Tuning a nanobody against an actinomycete response regulator

The target, a two-component system response regulator from Actinomycetes, had this sequence: MTALHRVADGGTAIDPEVVAQLFARTRPDNNLDRLSPRGRVVLALMAEGLGNTAVAERLVVTEGAVHKHIRNIFAKLGLAPTDRTDRRVAAVLHYLDDAQRRA

The starting binder was a 114-residue nanobody: QVQLQESGGGLVQAGGSLRLSCAASGSISRITQGGWYRQAPGKQREFVAISVRGATDYAGSVKGRFTISRDNAKNTVYLQMNSLEPEDTAVYYCNVHVSGRHYWGQGTQVTVSA

Structure prediction before any mutation:
Amino acid sequence: MTALHRVADGGTAIDPEVVAQLFARTRPDNNLDRLSPRGRVVLALMAEGLGNTAVAERLVVTEGAVHKHIRNIFAKLGLAPTDRTDRRVAAVLHYLDDAQRRA
Amino acid sequence: QVQLQESGGGLVQAGGSLRLSCAASGSISRITQGGWYRQAPGKQREFVAISVRGATDYAGSVKGRFTISRDNAKNTVYLQMNSLEPEDTAVYYCNVHVSGRHYWGQGTQVTVSA
Repeated sequence: MTALHRVADGGTAIDPEVVAQLFARTRPDNNLDRLSPRGRVVLALMAEGLGNTAVAERLVVTEGAVHKHIRNIFAKLGLAPTDRTDRRVAAVLHYLDDAQRRA
Repeated sequence: QVQLQESGGGLVQAGGSLRLSCAASGSISRITQGGWYRQAPGKQREFVAISVRGATDYAGSVKGRFTISRDNAKNTVYLQMNSLEPEDTAVYYCNVHVSGRHYWGQGTQVTVSA
């Protein structure tokens, strides 16, 4: 029994199916190259751990503009809103996996 | 801990080029983000360029003329500024993210004469 299976049951919000989906199957038909330059920067900043306010400050834009970029990122990566998936986490993991493969 | 030294500013005629450098020293891990901002007299600071890992973006007014780059071996962020216009006149500030913190340079003056 891995800690991931127990954590999903214990209410830490990560479903084992979600974890398996994120690591194994969530990205083959989504291509980070289709993000705009601004979209790639926003995603890279999210992957550095910045929240929306910090991203807005770095780019000198409104938080509303950041929210719009993030929604566009989700759309381009095929991440639909569900109550089983944190799209922000999925997008960051998608980004980090892609970066590792290109390295 | 981390010290930033900006250089490369000065006076240049319109149409000319300058290369700004922002070198980080001290107790340094790898620079993960670098950016350039500028402030003209009487105006608010505006975004110029940012580099985060392999992604870059620019303000619309400088796109195609300015290029941000980094040399992680030298812990330095650069801004190559080509086809300079009088409207580019400002104090230019670098910002870097290193060792979990953001650092700002002191600013370097760029003046573009007609």

The site lay on a largely helical surface, where the target's nonpolar Val41, Ala44, Leu45, Leu59 and Val60 were bordered by charged Arg38, Glu48 and Arg58. The nanobody covered the nonpolar part with framework residues Tyr37 and Phe47 and CDR2 residues Ile50 and Val52. Its Asp57 and Arg53 formed salt bridges with Arg38 and Glu48, respectively, while its Gln33 and His102 hydrogen-bonded to Arg58. Residues are numbered sequentially along each chain, without an antibody numbering scheme. All structures and binding effects here are model predictions, not experimental findings.

For this binder, V52I was predicted to hinder binding. Val52 had rested against the target's Ala44 and Leu45, and with isoleucine the complex could not be modelled reliably. The extra carbon may have crowded a close fit against the helix. The starting design was retained.

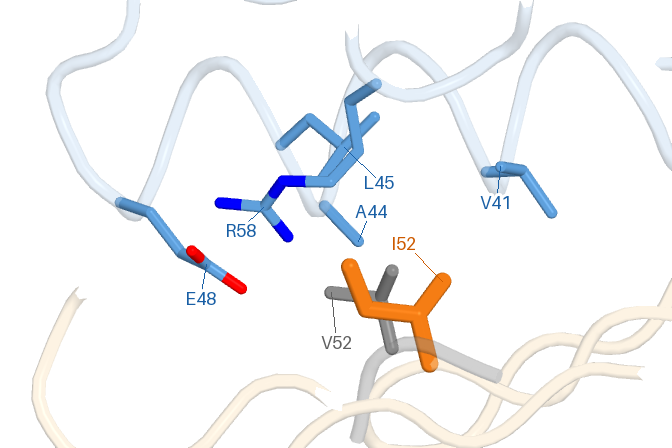
V52I near the target's Val41, Ala44 and Leu45, with the old side chain gray, the new one orange and target residues blue. In every panel, a dashed line is a polar contact in that particular model; some don't hold up in repeat predictions, and the text doesn't count them.

Q33D appeared in the predictions to improve binding. In CDR1, a hydrogen bond from Gln33 to the target's Arg58 became a salt bridge, and the binder's Asn95 gained hydrogen bonds to the same arginine. These gains presumably outweighed placing Asp33 near the target's like-charged Glu48 and losing the salt bridge from Arg53 to that glutamate. This variant became the best design so far.

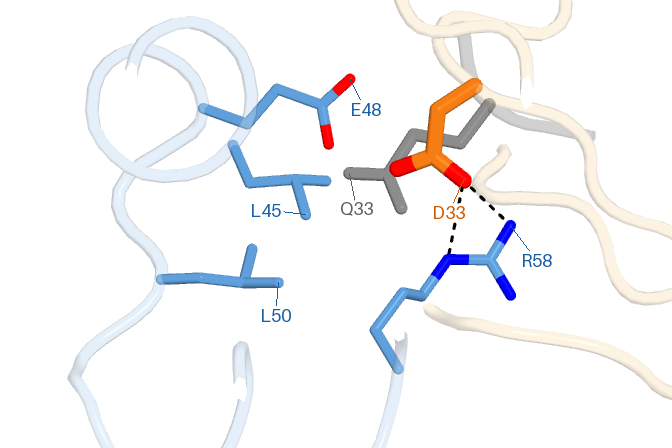
Q33D with the target's Glu48 and Arg58.

There was reason to expect that T32S would make binding neither stronger nor weaker. Both threonine and serine only grazed the target's Glu48, so the missing methyl group probably had little to contribute. Threonine was kept.

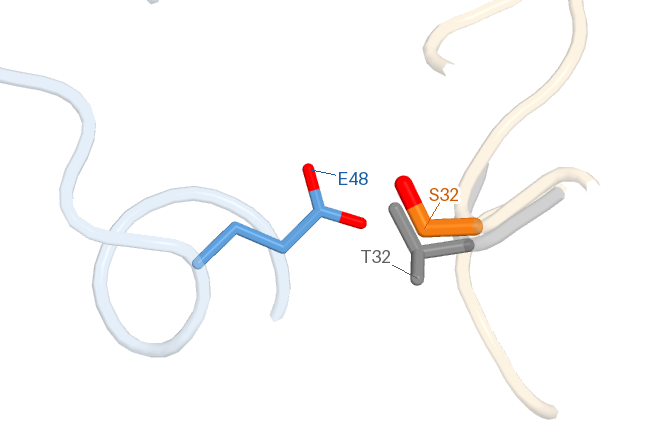
T32S beside the target's Glu48.

D33W+I50E+N95D looked like a large step backward in predicted binding, and gave no dependable model of the complex. It removed the salt bridge from Asp33 to the target's Arg58, replaced the hydrogen-bonding Asn95, and put a charge where Ile50 had met the target's Val41 and Leu59. Burying a carboxylate is usually costly, but the blame could not be assigned to any one mutation.

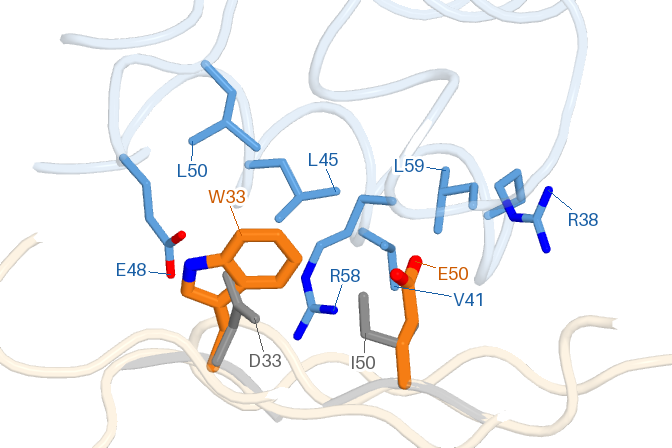
D33W and I50E laid onto the earlier design's pose, near the target's Val41, Arg58 and Leu59.

When V52I was added to the Q33D design, the predicted advantage went to the best design so far. Ile52 reached the target's Val41 and Glu48 as well as Ala44 and Leu45, but the binder's Asn95 lost its backbone hydrogen bond and close packing with Arg58. A larger side chain can add contacts locally while apparently disturbing the fit elsewhere. Valine stayed.

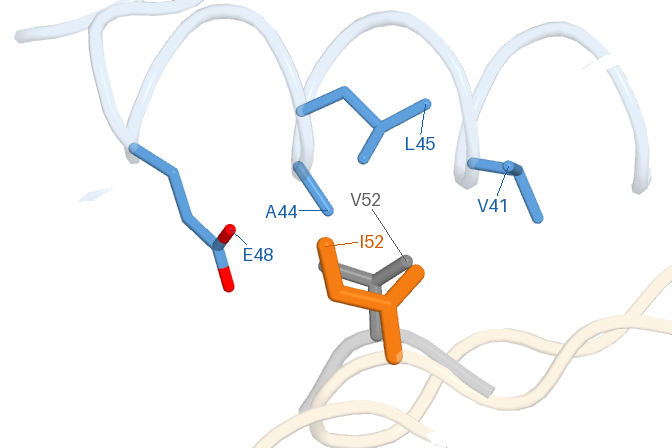
V52I with the target's Val41, Ala44, Leu45 and Glu48.

G35Q was predicted to hinder binding severely. Gly35 in CDR1 had made only glancing contact with the target's Arg58, whereas glutamine hydrogen-bonded to its backbone, and the binder's His97 also engaged that arginine. However, the binder's Phe47 came away from the target's Leu59 and Val60. The new polar contacts seemed a poor exchange for that nonpolar packing.

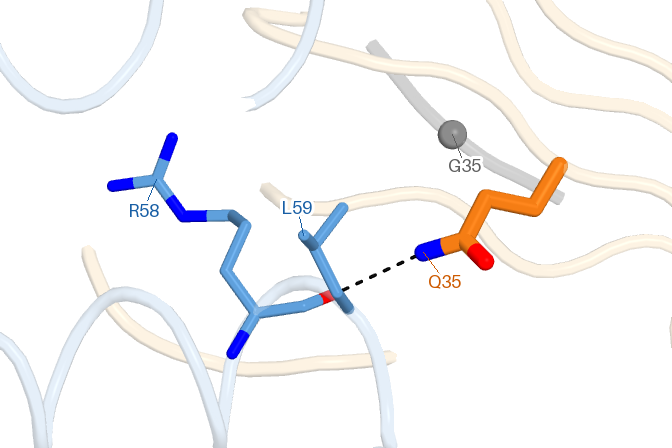
G35Q with the target's Arg58 and Leu59.

D33A+A55S+D57P appeared to impair predicted binding greatly, leaving the binder without a credible placement. The carboxylates that had paired with the target's Arg58 and Arg38 were both gone, and Ala55, which had lain against the target's Arg40 and Val41, became polar. Losing the salt bridges was a plausible cause, although proline could also have distorted CDR2.

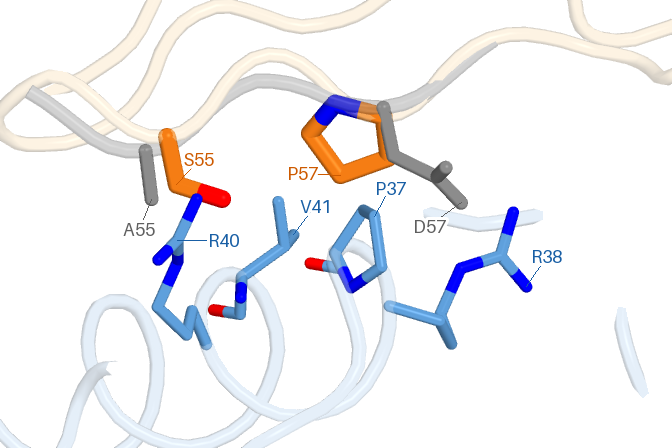
A55S and D57P laid onto the earlier design's pose, near the target's Pro37, Arg38, Arg40 and Val41.

There was reason to expect weaker binding from A55W. Tryptophan kept contact with the target's Arg40 and reached its Leu32 and Tyr95, but gave up the contact alanine had made with Val41. The binder's Ile50 also gained the target's Leu45. Despite these additions, a small residue close to the helix seemed to suit this position better.

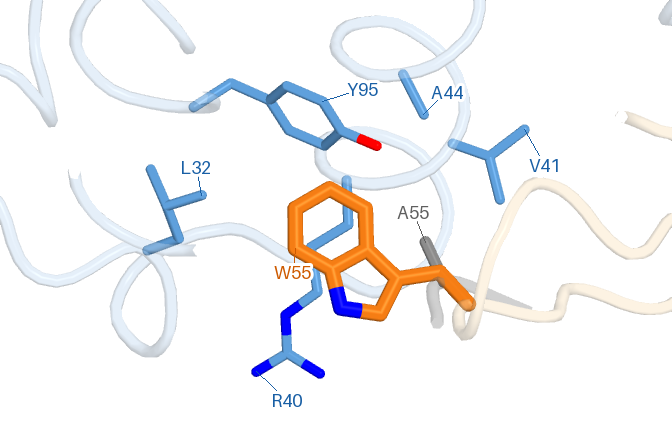
A55W with the target's Leu32, Arg40, Val41 and Tyr95.

G34N+I50G+D57N looked much worse in the predictions, with no trustworthy binding arrangement. Glycine removed the side chain by which Ile50 had covered the target's Val41, Arg58 and Leu59, and Asn57 lacked the charge to pair with Arg38. Position 34 also gained a side chain near Arg58. Any of these could have contributed.

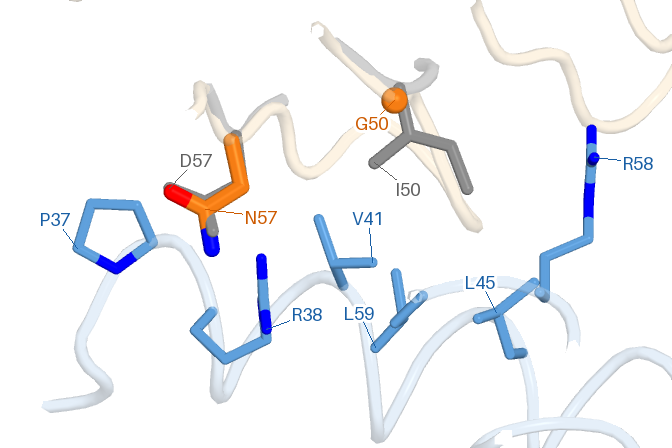
D57N and I50G laid onto the earlier design's pose, near the target's Arg38, Val41, Arg58 and Leu59.

Between N95T and the best design so far, predicted binding favored the latter. Threonine at the base of CDR3 still hydrogen-bonded to the target's Arg58, but lacked the backbone bond and packing that asparagine had supplied. The binder's Phe47 also lost the target's Leu59 and Val60, suggesting that the branched side chain changed how the nanobody sat.

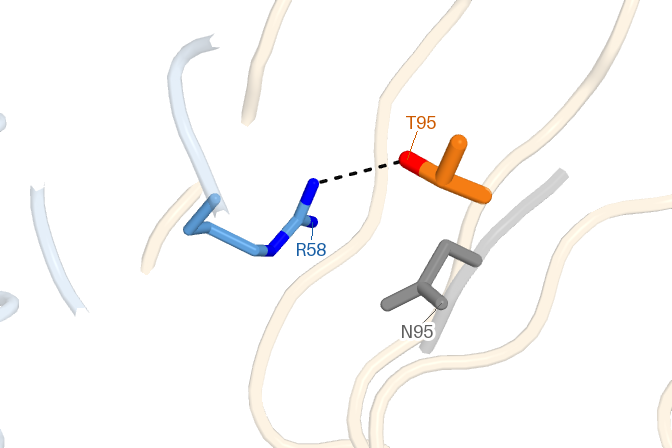
N95T beside the target's Arg58.

T32S+R53G+H97R was predicted to hinder binding greatly. Arg97 formed a salt bridge with the target's Glu48, which histidine had only brushed. Meanwhile, Ser32 lost its faint contact with Glu48, Gly53 gave up most of arginine's contact with the target's Tyr95, and the binder's Asn95 no longer lay closely against Arg58. T32S alone had been neutral, which cast suspicion on the other mutations or their combination.

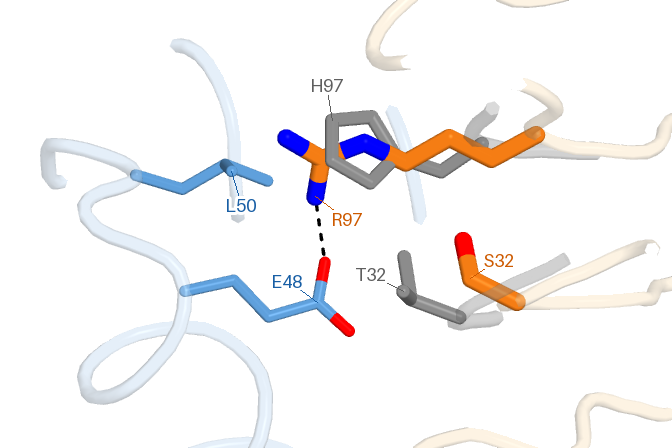
H97R and T32S with the target's Glu48 and Leu50.

D57Y appeared to impair binding sharply, and the prediction yielded no reliable complex. Asp57 had lain against the target's Pro37 and formed a salt bridge with Arg38. Tyrosine removed the charge and added bulk, so this single mutation suggested that a compact acid was important at this end of the site.

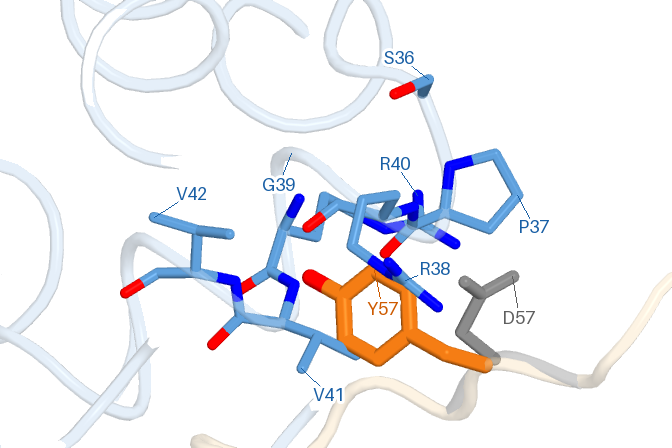
D57Y laid onto the earlier design's pose, near the target's Pro37, Arg38 and Val41.

There was reason to expect that G35N would weaken binding. Like glycine, asparagine scarcely reached the target's Arg58. CDR2 gained contacts with the target's Val41 and Ala44, but the binder's Asn95 lost its backbone bond and packing with Arg58. Together with G35Q, this suggested that position 35 had little room for a side chain.

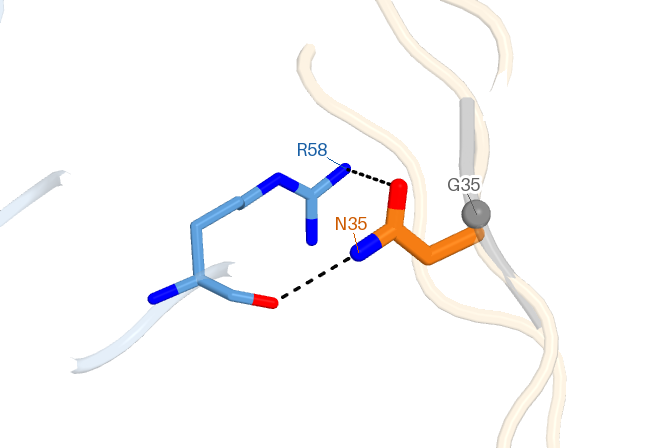
G35N beside the target's Arg58.

H102N looked about even in predicted binding. His102 in CDR3 had leaned on the target's Arg58, whereas asparagine made only slight contact, and the backbone hydrogen bond from the binder's Asn95 disappeared. The contacts did not explain why these losses cost so little. Histidine was kept.

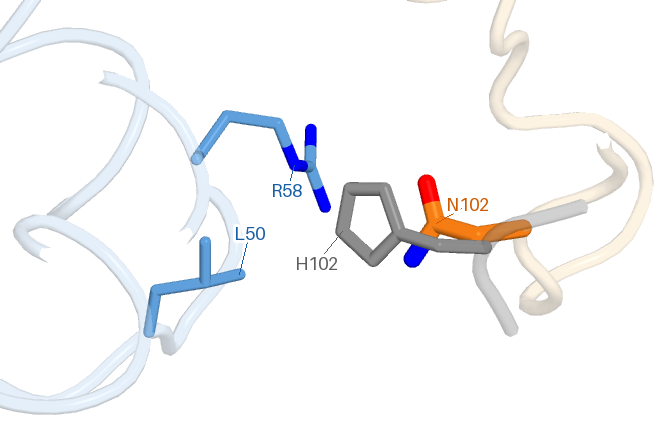
H102N with the target's Leu50 and Arg58.

V52R was at a large predicted disadvantage against the best design so far, and could not be placed on the target with any certainty. A long, charged side chain replaced the valine that had fitted against the target's Ala44 and Leu45. As with isoleucine, crowding was a likely cause, here perhaps compounded by burial of a charge.

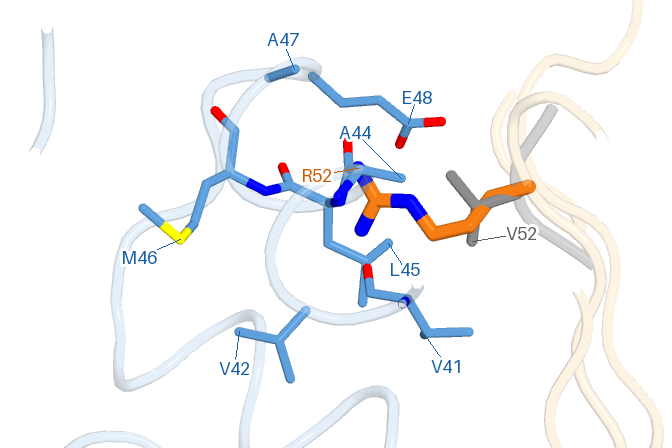
V52R laid onto the earlier design's pose, near the target's Val41, Ala44, Leu45 and Glu48.

For this binder, V96I was predicted to hinder binding. Val96 had been only marginally in contact with the target's Arg58, and isoleucine made no lasting contact at all. The neighboring Asn95 lost its backbone bond and packing with Arg58, so the effect was probably indirect, through a shift at the base of CDR3.

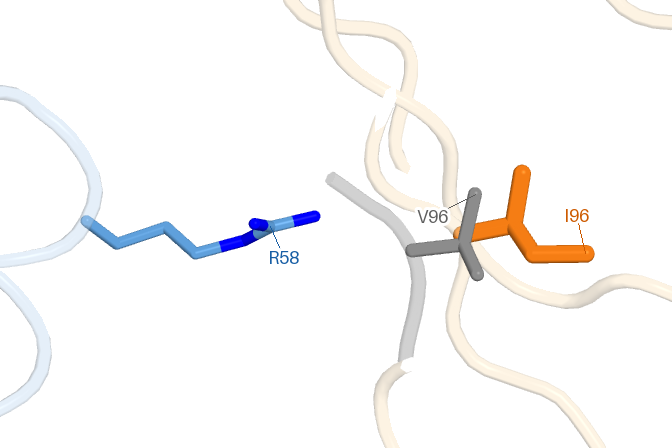
V96I near the target's Arg58.

H102Y appeared in the predictions to improve binding. Tyrosine preserved histidine's contact with the target's Arg58 and extended to the target's Leu50, plausibly because its larger ring could span both. The binder's Ile50, Val52 and Arg53 gained contacts with the target's Leu45, Val41 and Glu48, respectively, while Asp33 no longer sat close to that like-charged glutamate. Carrying Q33D and H102Y, this variant became the best design so far.

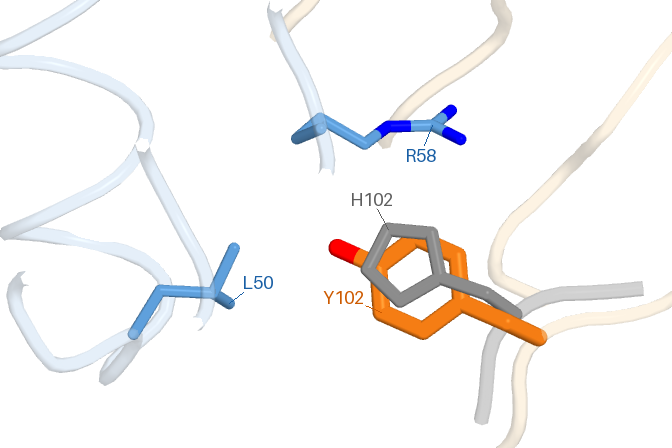
H102Y with the target's Leu50 and Arg58.

There was reason to expect that R53G+G54Y+S99G would strengthen binding. In the preceding design, Arg53 had a salt bridge to the target's Glu48 and a backbone hydrogen bond to its Tyr95, and glycine gave up both. However, Tyr54 lay against the target's Ala99 and Arg102, where glycine had made no steady contact. The binder's position 99 stayed clear of the target throughout. The new aromatic contact, perhaps accommodated by a flexible Gly53, offered a likely explanation, but no variant isolated it. All three mutations were kept.

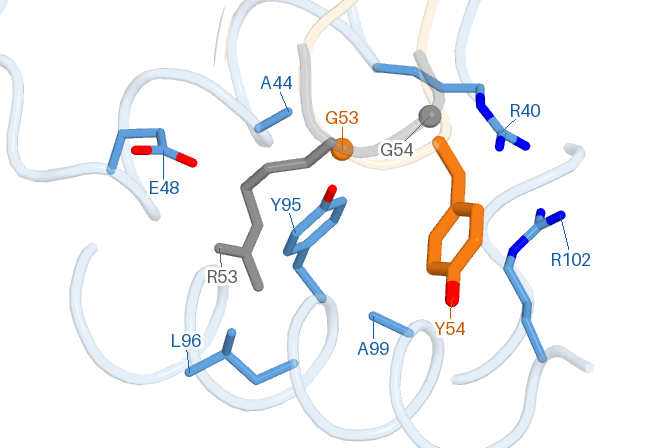
R53G and G54Y with the target's Glu48, Tyr95, Ala99 and Arg102.

The best design overall was therefore Q33D+R53G+G54Y+S99G+H102Y, which had a confidently modelled interface and was predicted to bind far better than the starting nanobody: QVQLQESGGGLVQAGGSLRLSCAASGSISRITDGGWYRQAPGKQREFVAISVGYATDYAGSVKGRFTISRDNAKNTVYLQMNSLEPEDTAVYYCNVHVGGRYYWGQGTQVTVSA

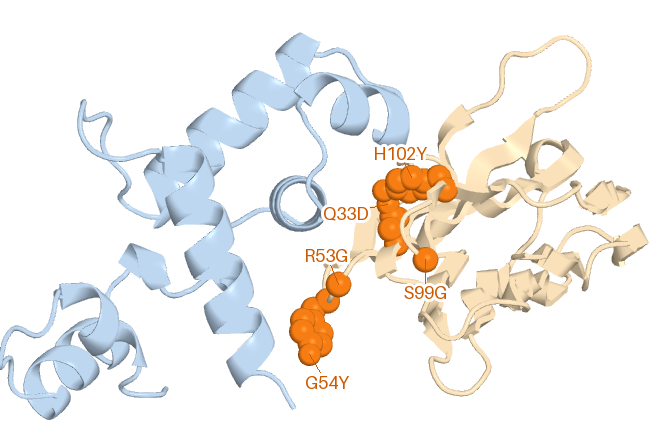
The final complex, with the target pale blue, the binder pale orange and the side chains that differ from the start shown as orange spheres.

Against this target, the predictions favored a binder that surrounded Arg58, using an acid at position 33, hydrogen bonds from Tyr37 and Asn95, and a tyrosine at 102 that also reached the target's Leu50. They favored another compact acid at binder position 57, opposite the target's Arg38. Between these charged sites, the binder's Phe47, Ile50, Val52 and Ala55 provided nonpolar cover for the target's surface from Val41 to Val60. A tyrosine at binder position 54 extended the interface to the target's Ala99 and Arg102, although its benefit was seen only in combination.

The predictions disfavored enlarging the binder's Gly35, Val52, Ala55 or Val96, and replacing its Asn95 with threonine. Every variant that removed Ile50, Asp57 or the acid at 33 fared badly, though only Asp57 was replaced on its own. A salt bridge to the target's Glu48 appeared dispensable, and added contacts were generally a poor bargain when they loosened the fit around Arg58, Leu59 and Val60.